Mutating a minibinder against the Nischarin PX domain

The target is the PX domain of human Nischarin. Its binding site spans a set of strands and an adjoining helical patch rich in aromatic side chains.

Target sequence: REAEPAKEARVVGSELVDTYTVYIIQVTDGSHEWTVKHRYSDFHDLHEKLVAERKIDKNLLPPKKIIGKNSRSLVEKREKDLEVYLQKLLAAFPGVTPRVLAHFLHFHFYE

Starting binder, 88 residues: SAEGARQARIRELLRQVRQLRAILRPLELRAVRANRAIYAIEATGLSEGEKARRAAPFRREYAALSRIIRRLERRSNRKMRARERLEQ

Co-folded model of the target and the binder:
Amino acid sequence: REAEPAKEARVVGSELVDTYTVYIIQVTDGSHEWTVKHRYSDFHDLHEKLVAERKIDKNLLPPKKIIGKNSRSLVEKREKDLEVYLQKLLAAFPGVTPRVLAHFLHFHFYE
Amino acid sequence: SAEGARQARIRELLRQVRQLRAILRPLELRAVRANRAIYAIEATGLSEGEKARRAAPFRREYAALSRIIRRLERRSNRKMRARERLEQ
């Protein structure tokens, strides 16, 4: 019953929405695949909730250095860093996915 | 029964959301690819006129995809809110 074979998240790209970048996340859960969109502040909110519940280390999320920088190279680096973050989160919870993480990745829609 | 009908409606709304998201996924991935092509062109040393010419088909594709994606997302969000009301 602990065989959750393929929970995966990849940051496949981003888009600029007015003044902020939104990251496109492709989520896989077994045979289901979908996309979700989040900006960095959504990752920060998720992170704070998981840290407050003492489920993860507070240094797991890449530092927020958003001041004045939306250059393509910085966005591409953040795409990779946020993907690594999500992969670490999923690896940290191979059994039961915390509710806040399940909501963030929209797992509730396929139960 | 009334409870059975409510649960059946919730399941149907979730099924419809899953169908919409299955349609959205390939559209989102195509929009991502169009944006990457635009960014790659913008990063070149080409003149602004040449950048505009090379990027134009990708910008048109992205705009068309964005309209479709926004419409489907609004529909999905409405179904999600309807489901939430039934679960209260």
């Amino acid at each position: 019953r602990e065989a959750e074979p393929a929970k995966e998240a990849r940051v496949v790209g981003s888009e600029l929405v007015d003044t902020y970048t939104v990251y496109i996340i492709q989520v896989t859960d077994g045979s289901h695949e979908w996309t979700v969109k989040h900006r960095y502040s959504d990752f920060h909110d998720l992170h704070e909730k998981l840290v407050a519940e003492r489920k993860i280390d507070k240094n797991l999320l890449p530092p927020k250095k958003i001041i004045g920088k939306n250059s393509r190279s910085l966005v591409e680096k953040r795409e990779k860093d946020l993907e690594v973050y999500l992969q670490k989160l999923l690896a940290a919870f191979p059994g039961v996915t915390p509710r806040v993480l399940a909501h963030f990745l929209h797992f509730h829609f396929y139960e | 029964s009334a409870e059975g009908a409510r649960q059946a409606r919730i399941r149907e709304l979730l099924r419809q959301v899953r169908q919409l998201r299955a349609i959205l996924r390939p559209l989102e991935l195509r929009a991502v690819r169009a944006n990457r092509a635009i960014y790659a062109i913008e990063a070149t040393g080409l003149s602004e006129g040449e950048k505009a010419r090379r990027a134009a088909p990708f910008r048109r594709e992205y705009a068309a995809l964005s309209r479709i994606i926004r419409r489907l997302e609004r529909r999905s969000n409405r179904k999600m809110r309807a489901r939430e009301r039934l679960e209260q």

The binder's first helix runs from the target's F109 and Y110, across strand residues W34, I24 and V12, to R72. Its second helix reaches target E15, K37 and F109. All structures and binding effects here are computed, not measured. Each mutant is made from and compared with the current lead, initially the starting binder, and mutations always refer to the binder.

Q: What does N35Y do in the first helix?

A: Predicted affinity falls sharply. N35 only grazes target S14 and E15, yet with tyrosine the binder has no reliable placement. There may be too little room for a ring.

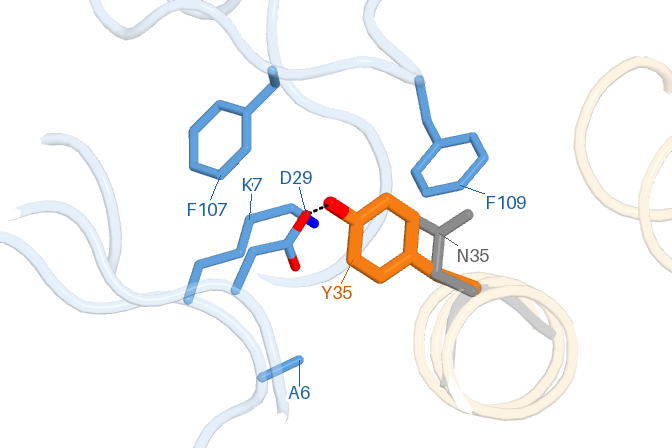
N35Y near target D29, F107 and F109, with the binders superimposed, the old side chain gray, the new one orange and target residues blue. Only one of the repeated predictions is pictured each time, with dashes for its possible hydrogen bonds; the description keeps to bonds found in a majority of the models.

Q: How does R25H + V32K + M80D fare?

A: Predicted affinity is about unchanged, and the current lead stays. The binder sits differently, losing R25's salt bridge to target E33, V32's packing on the strands and M80's contact with target F109. The contacts do not explain what compensates.

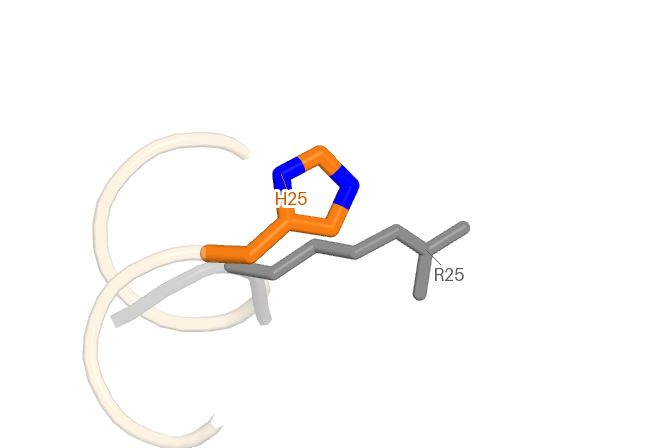
R25H, with the old binder overlaid on the new pose.

Q: What about R21H + R25F + L29R, all in the first helix?

A: The predicted effect is strongly negative. Beforehand, R21 lies against target W34, H106 and F109, R25 pairs with target E33, and L29 touches target V12. Afterward no dependable pose emerges, and no single mutation can be blamed.

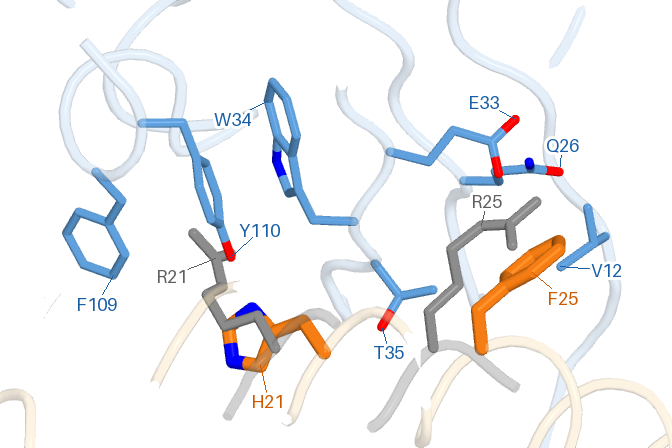
R25F and R21H with target E33, W34, F109 and Y110.

Q: What follows from N35E?

A: A large predicted loss follows, with no convincing bound arrangement. A carboxylate might repel target E15. Since tyrosine also fares badly, this position may prefer a small, neutral side chain.

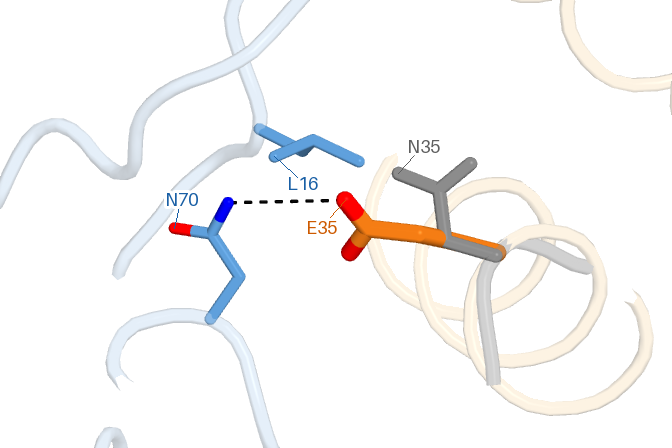
N35E in superimposed binders, with target L16 and N70.

Q: How does R18E + R21W + Y62R compare?

A: Predicted affinity probably decreases. In an altered pose, E18 retains the hydrogen bond to the target's F109 backbone and adds one to H108, while W21 leaves target W34 for H103 and F107. R62 loses tyrosine's hydrogen bond to target E15. The individual effects cannot be separated.

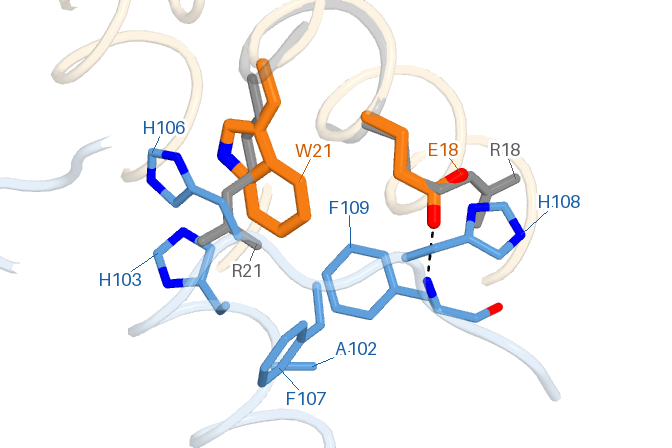
R21W and R18E in superimposed binders, with target H103, H106, H108 and F109.

Q: What does Y39R do, late in the first helix?

A: It is predicted to be damaging. Y39 rests against target R72, whereas arginine only brushes that area, and binder V32 loses target V12 even as distant contacts form. A ring plausibly suits R72 better than another positive charge does.

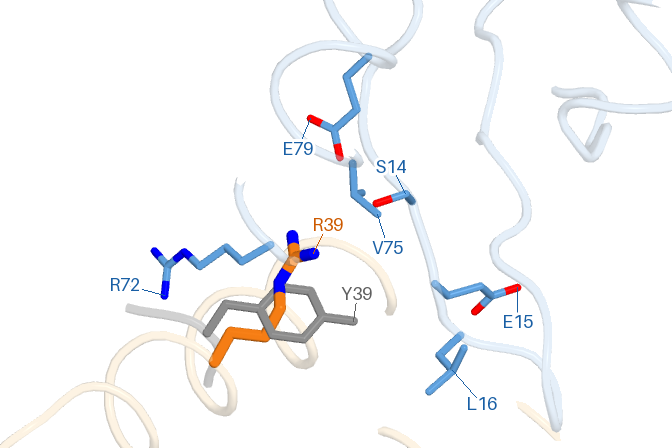
Y39R with target S14, R72, V75 and E79.

Q: And E28L, in the middle of the interface?

A: Predicted affinity decreases steeply. E28 forms a salt bridge with target K37, despite lying near the like-charged E15. With leucine the binder cannot be placed confidently, perhaps because a bulky hydrocarbon suits these charged surroundings poorly.

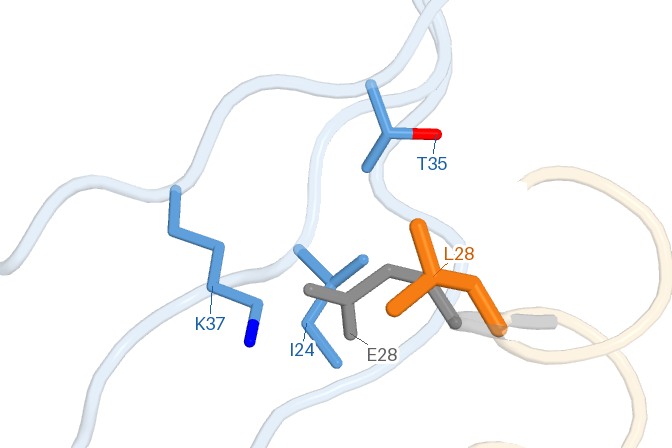
E28L with target I24, T35 and K37.

Q: What comes of R25F + R36K + R83V?

A: It brings a large predicted gain and becomes the current lead. F25 trades a salt bridge with target E33 for packing across Q26, E33, W34 and T35. K36 keeps the hydrogen bond to the target's V12 backbone, and V83, in the second helix, gives up a faint contact with target F109. The ring's broader packing is a plausible cause, though no mutant isolates it.

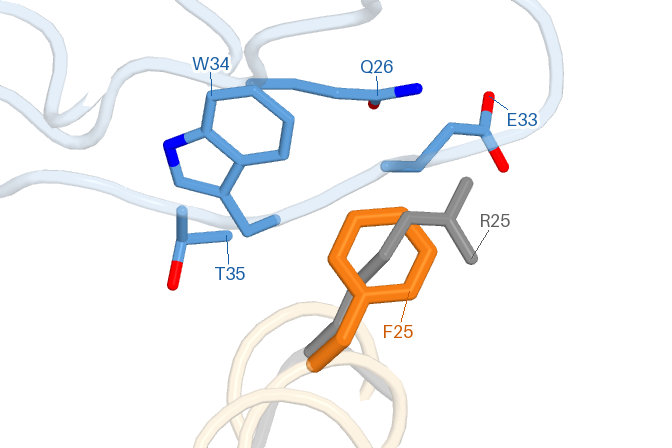
R25F with target Q26, E33, W34 and T35.

Q: What is the effect of K36I?

A: The predicted effect is severely negative, leaving no trustworthy pose. Lysine, like arginine before it, donates a hydrogen bond to the backbone of target V12. Isoleucine's side chain cannot, which may release this end of the helix.

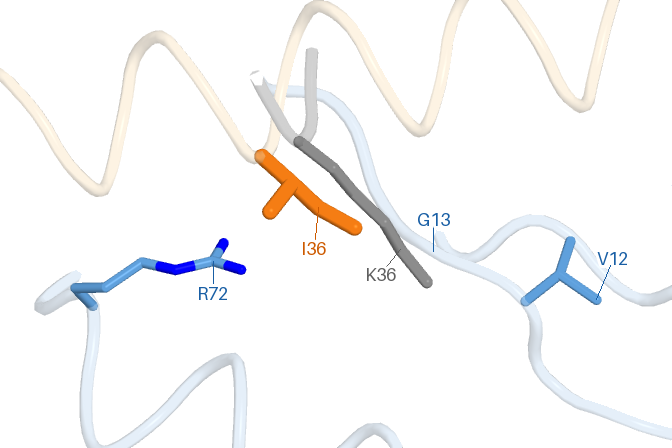
K36I with target V12, G13 and R72.

Q: How does R21H fare alone?

A: Predicted affinity rises, making this the current lead. Arginine lies against target W34 and F109; histidine keeps W34 and both touches and hydrogen-bonds to Y110. Binder M80 also reaches target H106. A compact polar ring seems to fit this aromatic cluster, something the earlier triple mutant containing R21H does not reveal.

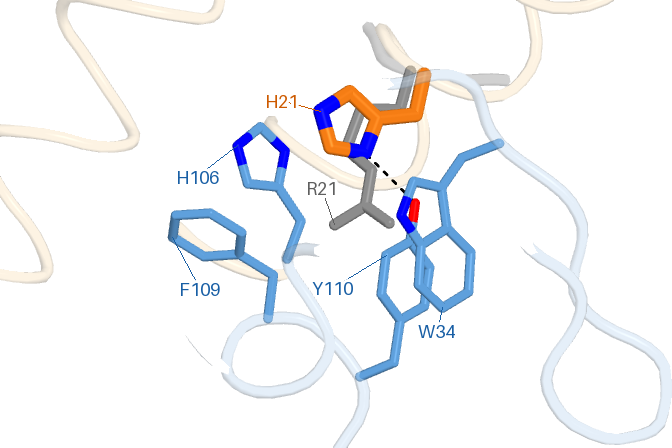
R21H with target W34, H106, F109 and Y110.

Q: What happens with V32Y?

A: It is predicted to be highly damaging. Valine nestles against target V12 and I24, while tyrosine yields no credible complex. The ring is probably too large for this close hydrophobic contact.

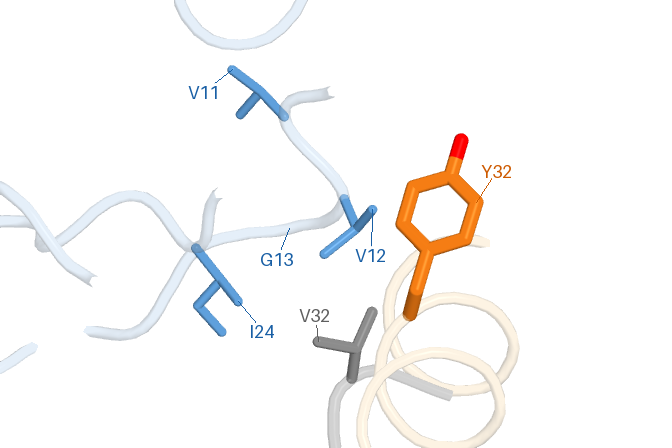
V32Y with target V12, G13 and I24.

Q: What about V32I + K36R + Y39R?

A: The predicted loss is large. I32 and R36 preserve their predecessors' contacts, while R39 exchanges target R72 for a hydrogen bond to S14 and a salt bridge to E79. Farther away, some contacts form, but binder R18 and H21 lose their hydrogen bonds to target F109 and Y110. Y39R is a suspect, being unfavorable alone, though the others may contribute.

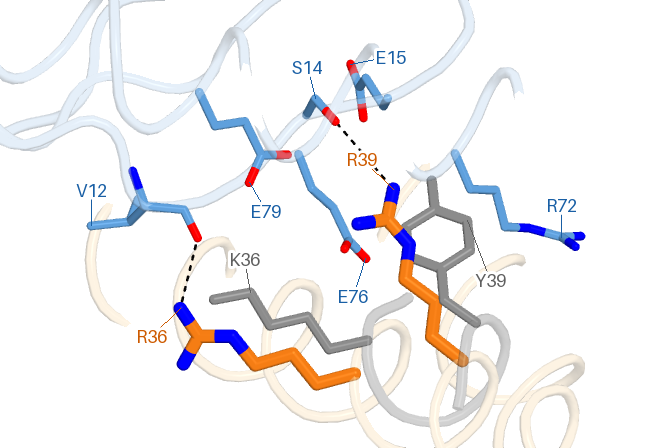
Y39R and K36R with target V12, S14, R72 and E79.

Q: What does L14K do, early in the first helix?

A: Predicted affinity increases slightly, and the mutant becomes the current lead. Lysine maintains leucine's packing against target F109 and adds a hydrogen bond to the H108 backbone, while binder H21 gains contact with target H106. A long chain with a polar tip apparently serves both roles.

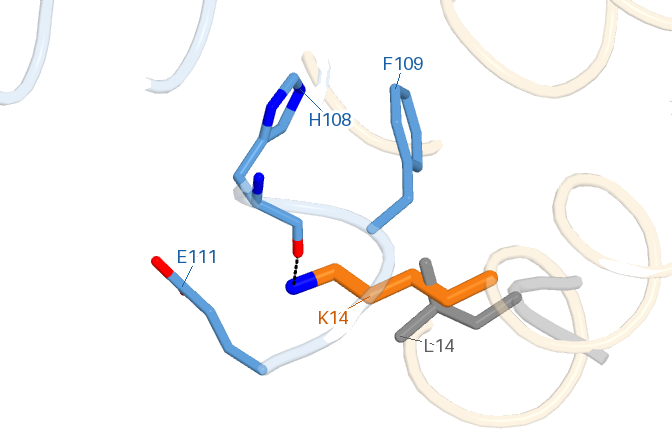
L14K with target H108, F109 and E111.

Q: How does R18V + F25M + M80L compare?

A: It is predicted to be tolerated, with no real change, and is not carried forward. V18 still meets target F109 and Y110 but lacks the backbone hydrogen bond. M25 covers target Q26, E33 and W34 without T35, and L80 keeps target F109 without H106. Retaining most of the nonpolar packing may suffice.

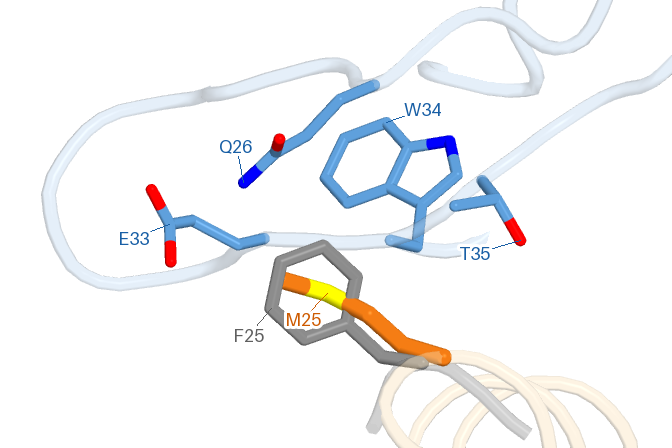
F25M with target Q26, E33, W34 and T35.

Q: And K14S + R18V + L29E?

A: Predicted affinity holds steady, so the current lead remains. S14 and V18 stay against target F109 but forfeit the backbone hydrogen bonds. E29 hydrogen-bonds to target Q26, which leucine scarcely reaches, and binder E84 and E87 bond to target H103. These changes may offset one another.

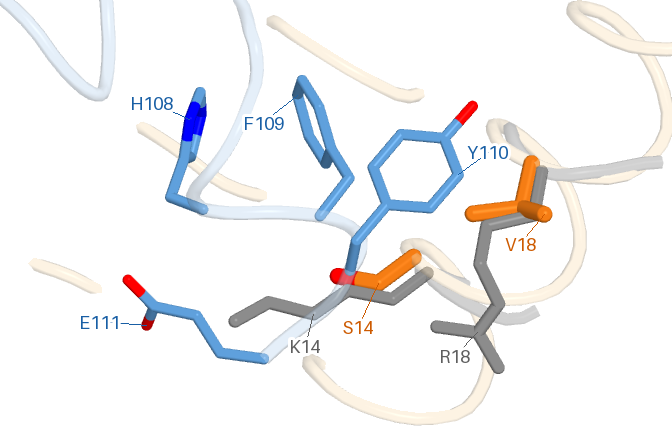
R18V and K14S with target H108, F109 and Y110.

Q: What results from E28T?

A: The predicted effect is neutral, and the current lead keeps E28. Threonine retains packing against target T35 but loses the salt bridge to K37. That bridge thus seems dispensable here, so leucine's earlier result may reflect its bulk, its lack of polarity or the different background.

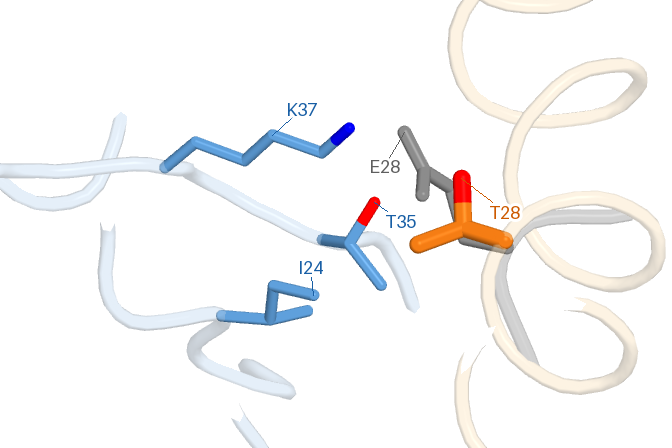
E28T with target I24, T35 and K37.

Q: How does H21W + E28Y + L29Y fare?

A: Predicted affinity falls. W21 remains in the aromatic cluster but loses histidine's hydrogen bonds to target H106 and Y110. Y28 leans on target K37 without a salt bridge, Y29 hardly meets target Q26, and binder F25 slips off target T35. Larger rings may disturb the fit, although each one's share is unknown.

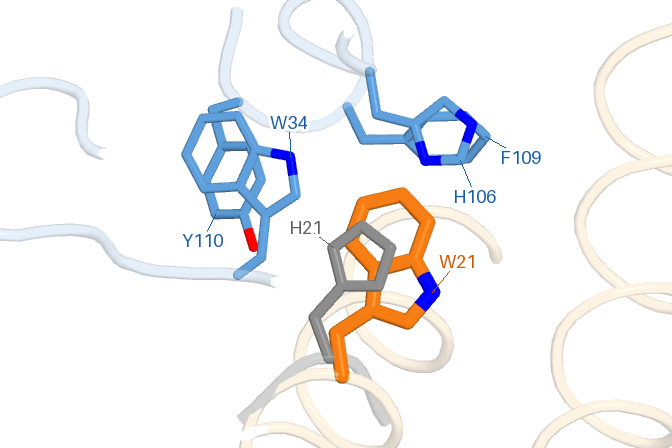
H21W with target W34, H106, F109 and Y110.

The best design overall is L14K + R21H + R25F + R36K + R83V, with a large predicted gain over the start and a confidently modelled interface.

Final sequence: SAEGARQARIRELKRQVRQLHAILFPLELRAVRANKAIYAIEATGLSEGEKARRAAPFRREYAALSRIIRRLERRSNRKMRAVERLEQ

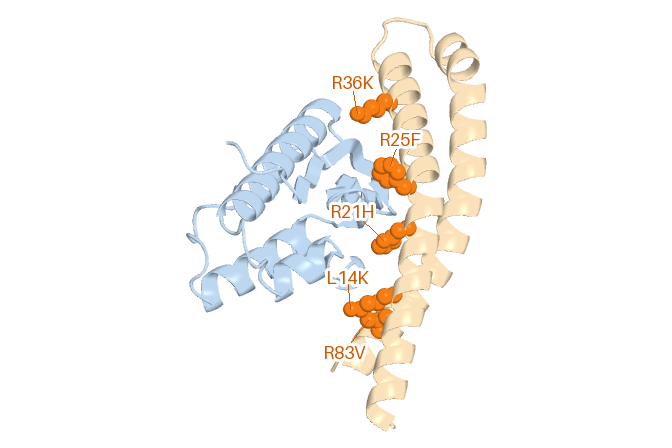
The whole final complex, with the target pale blue, the binder pale orange and side chains that differ from the start as orange spheres.

The predictions favor a binder whose first helix carries most of the interface. At the target's aromatic patch, they prefer histidine at binder position 21 and, slightly, lysine at 14, while 18 accepts arginine or valine. Over the strands, they favor a broad nonpolar side chain at 25, a polar one such as glutamate or threonine at 28, compact valine at 32, asparagine at 35 and a hydrogen-bond donor at 36. Tyrosine at 39 meets target R72, and binder Y62, E73, M80 and V83 add contacts from the second helix. The predictions argue against leucine at 28, tyrosine at 32, tyrosine or glutamate at 35, isoleucine at 36, arginine at 39, and large rings placed together at 21, 28 and 29.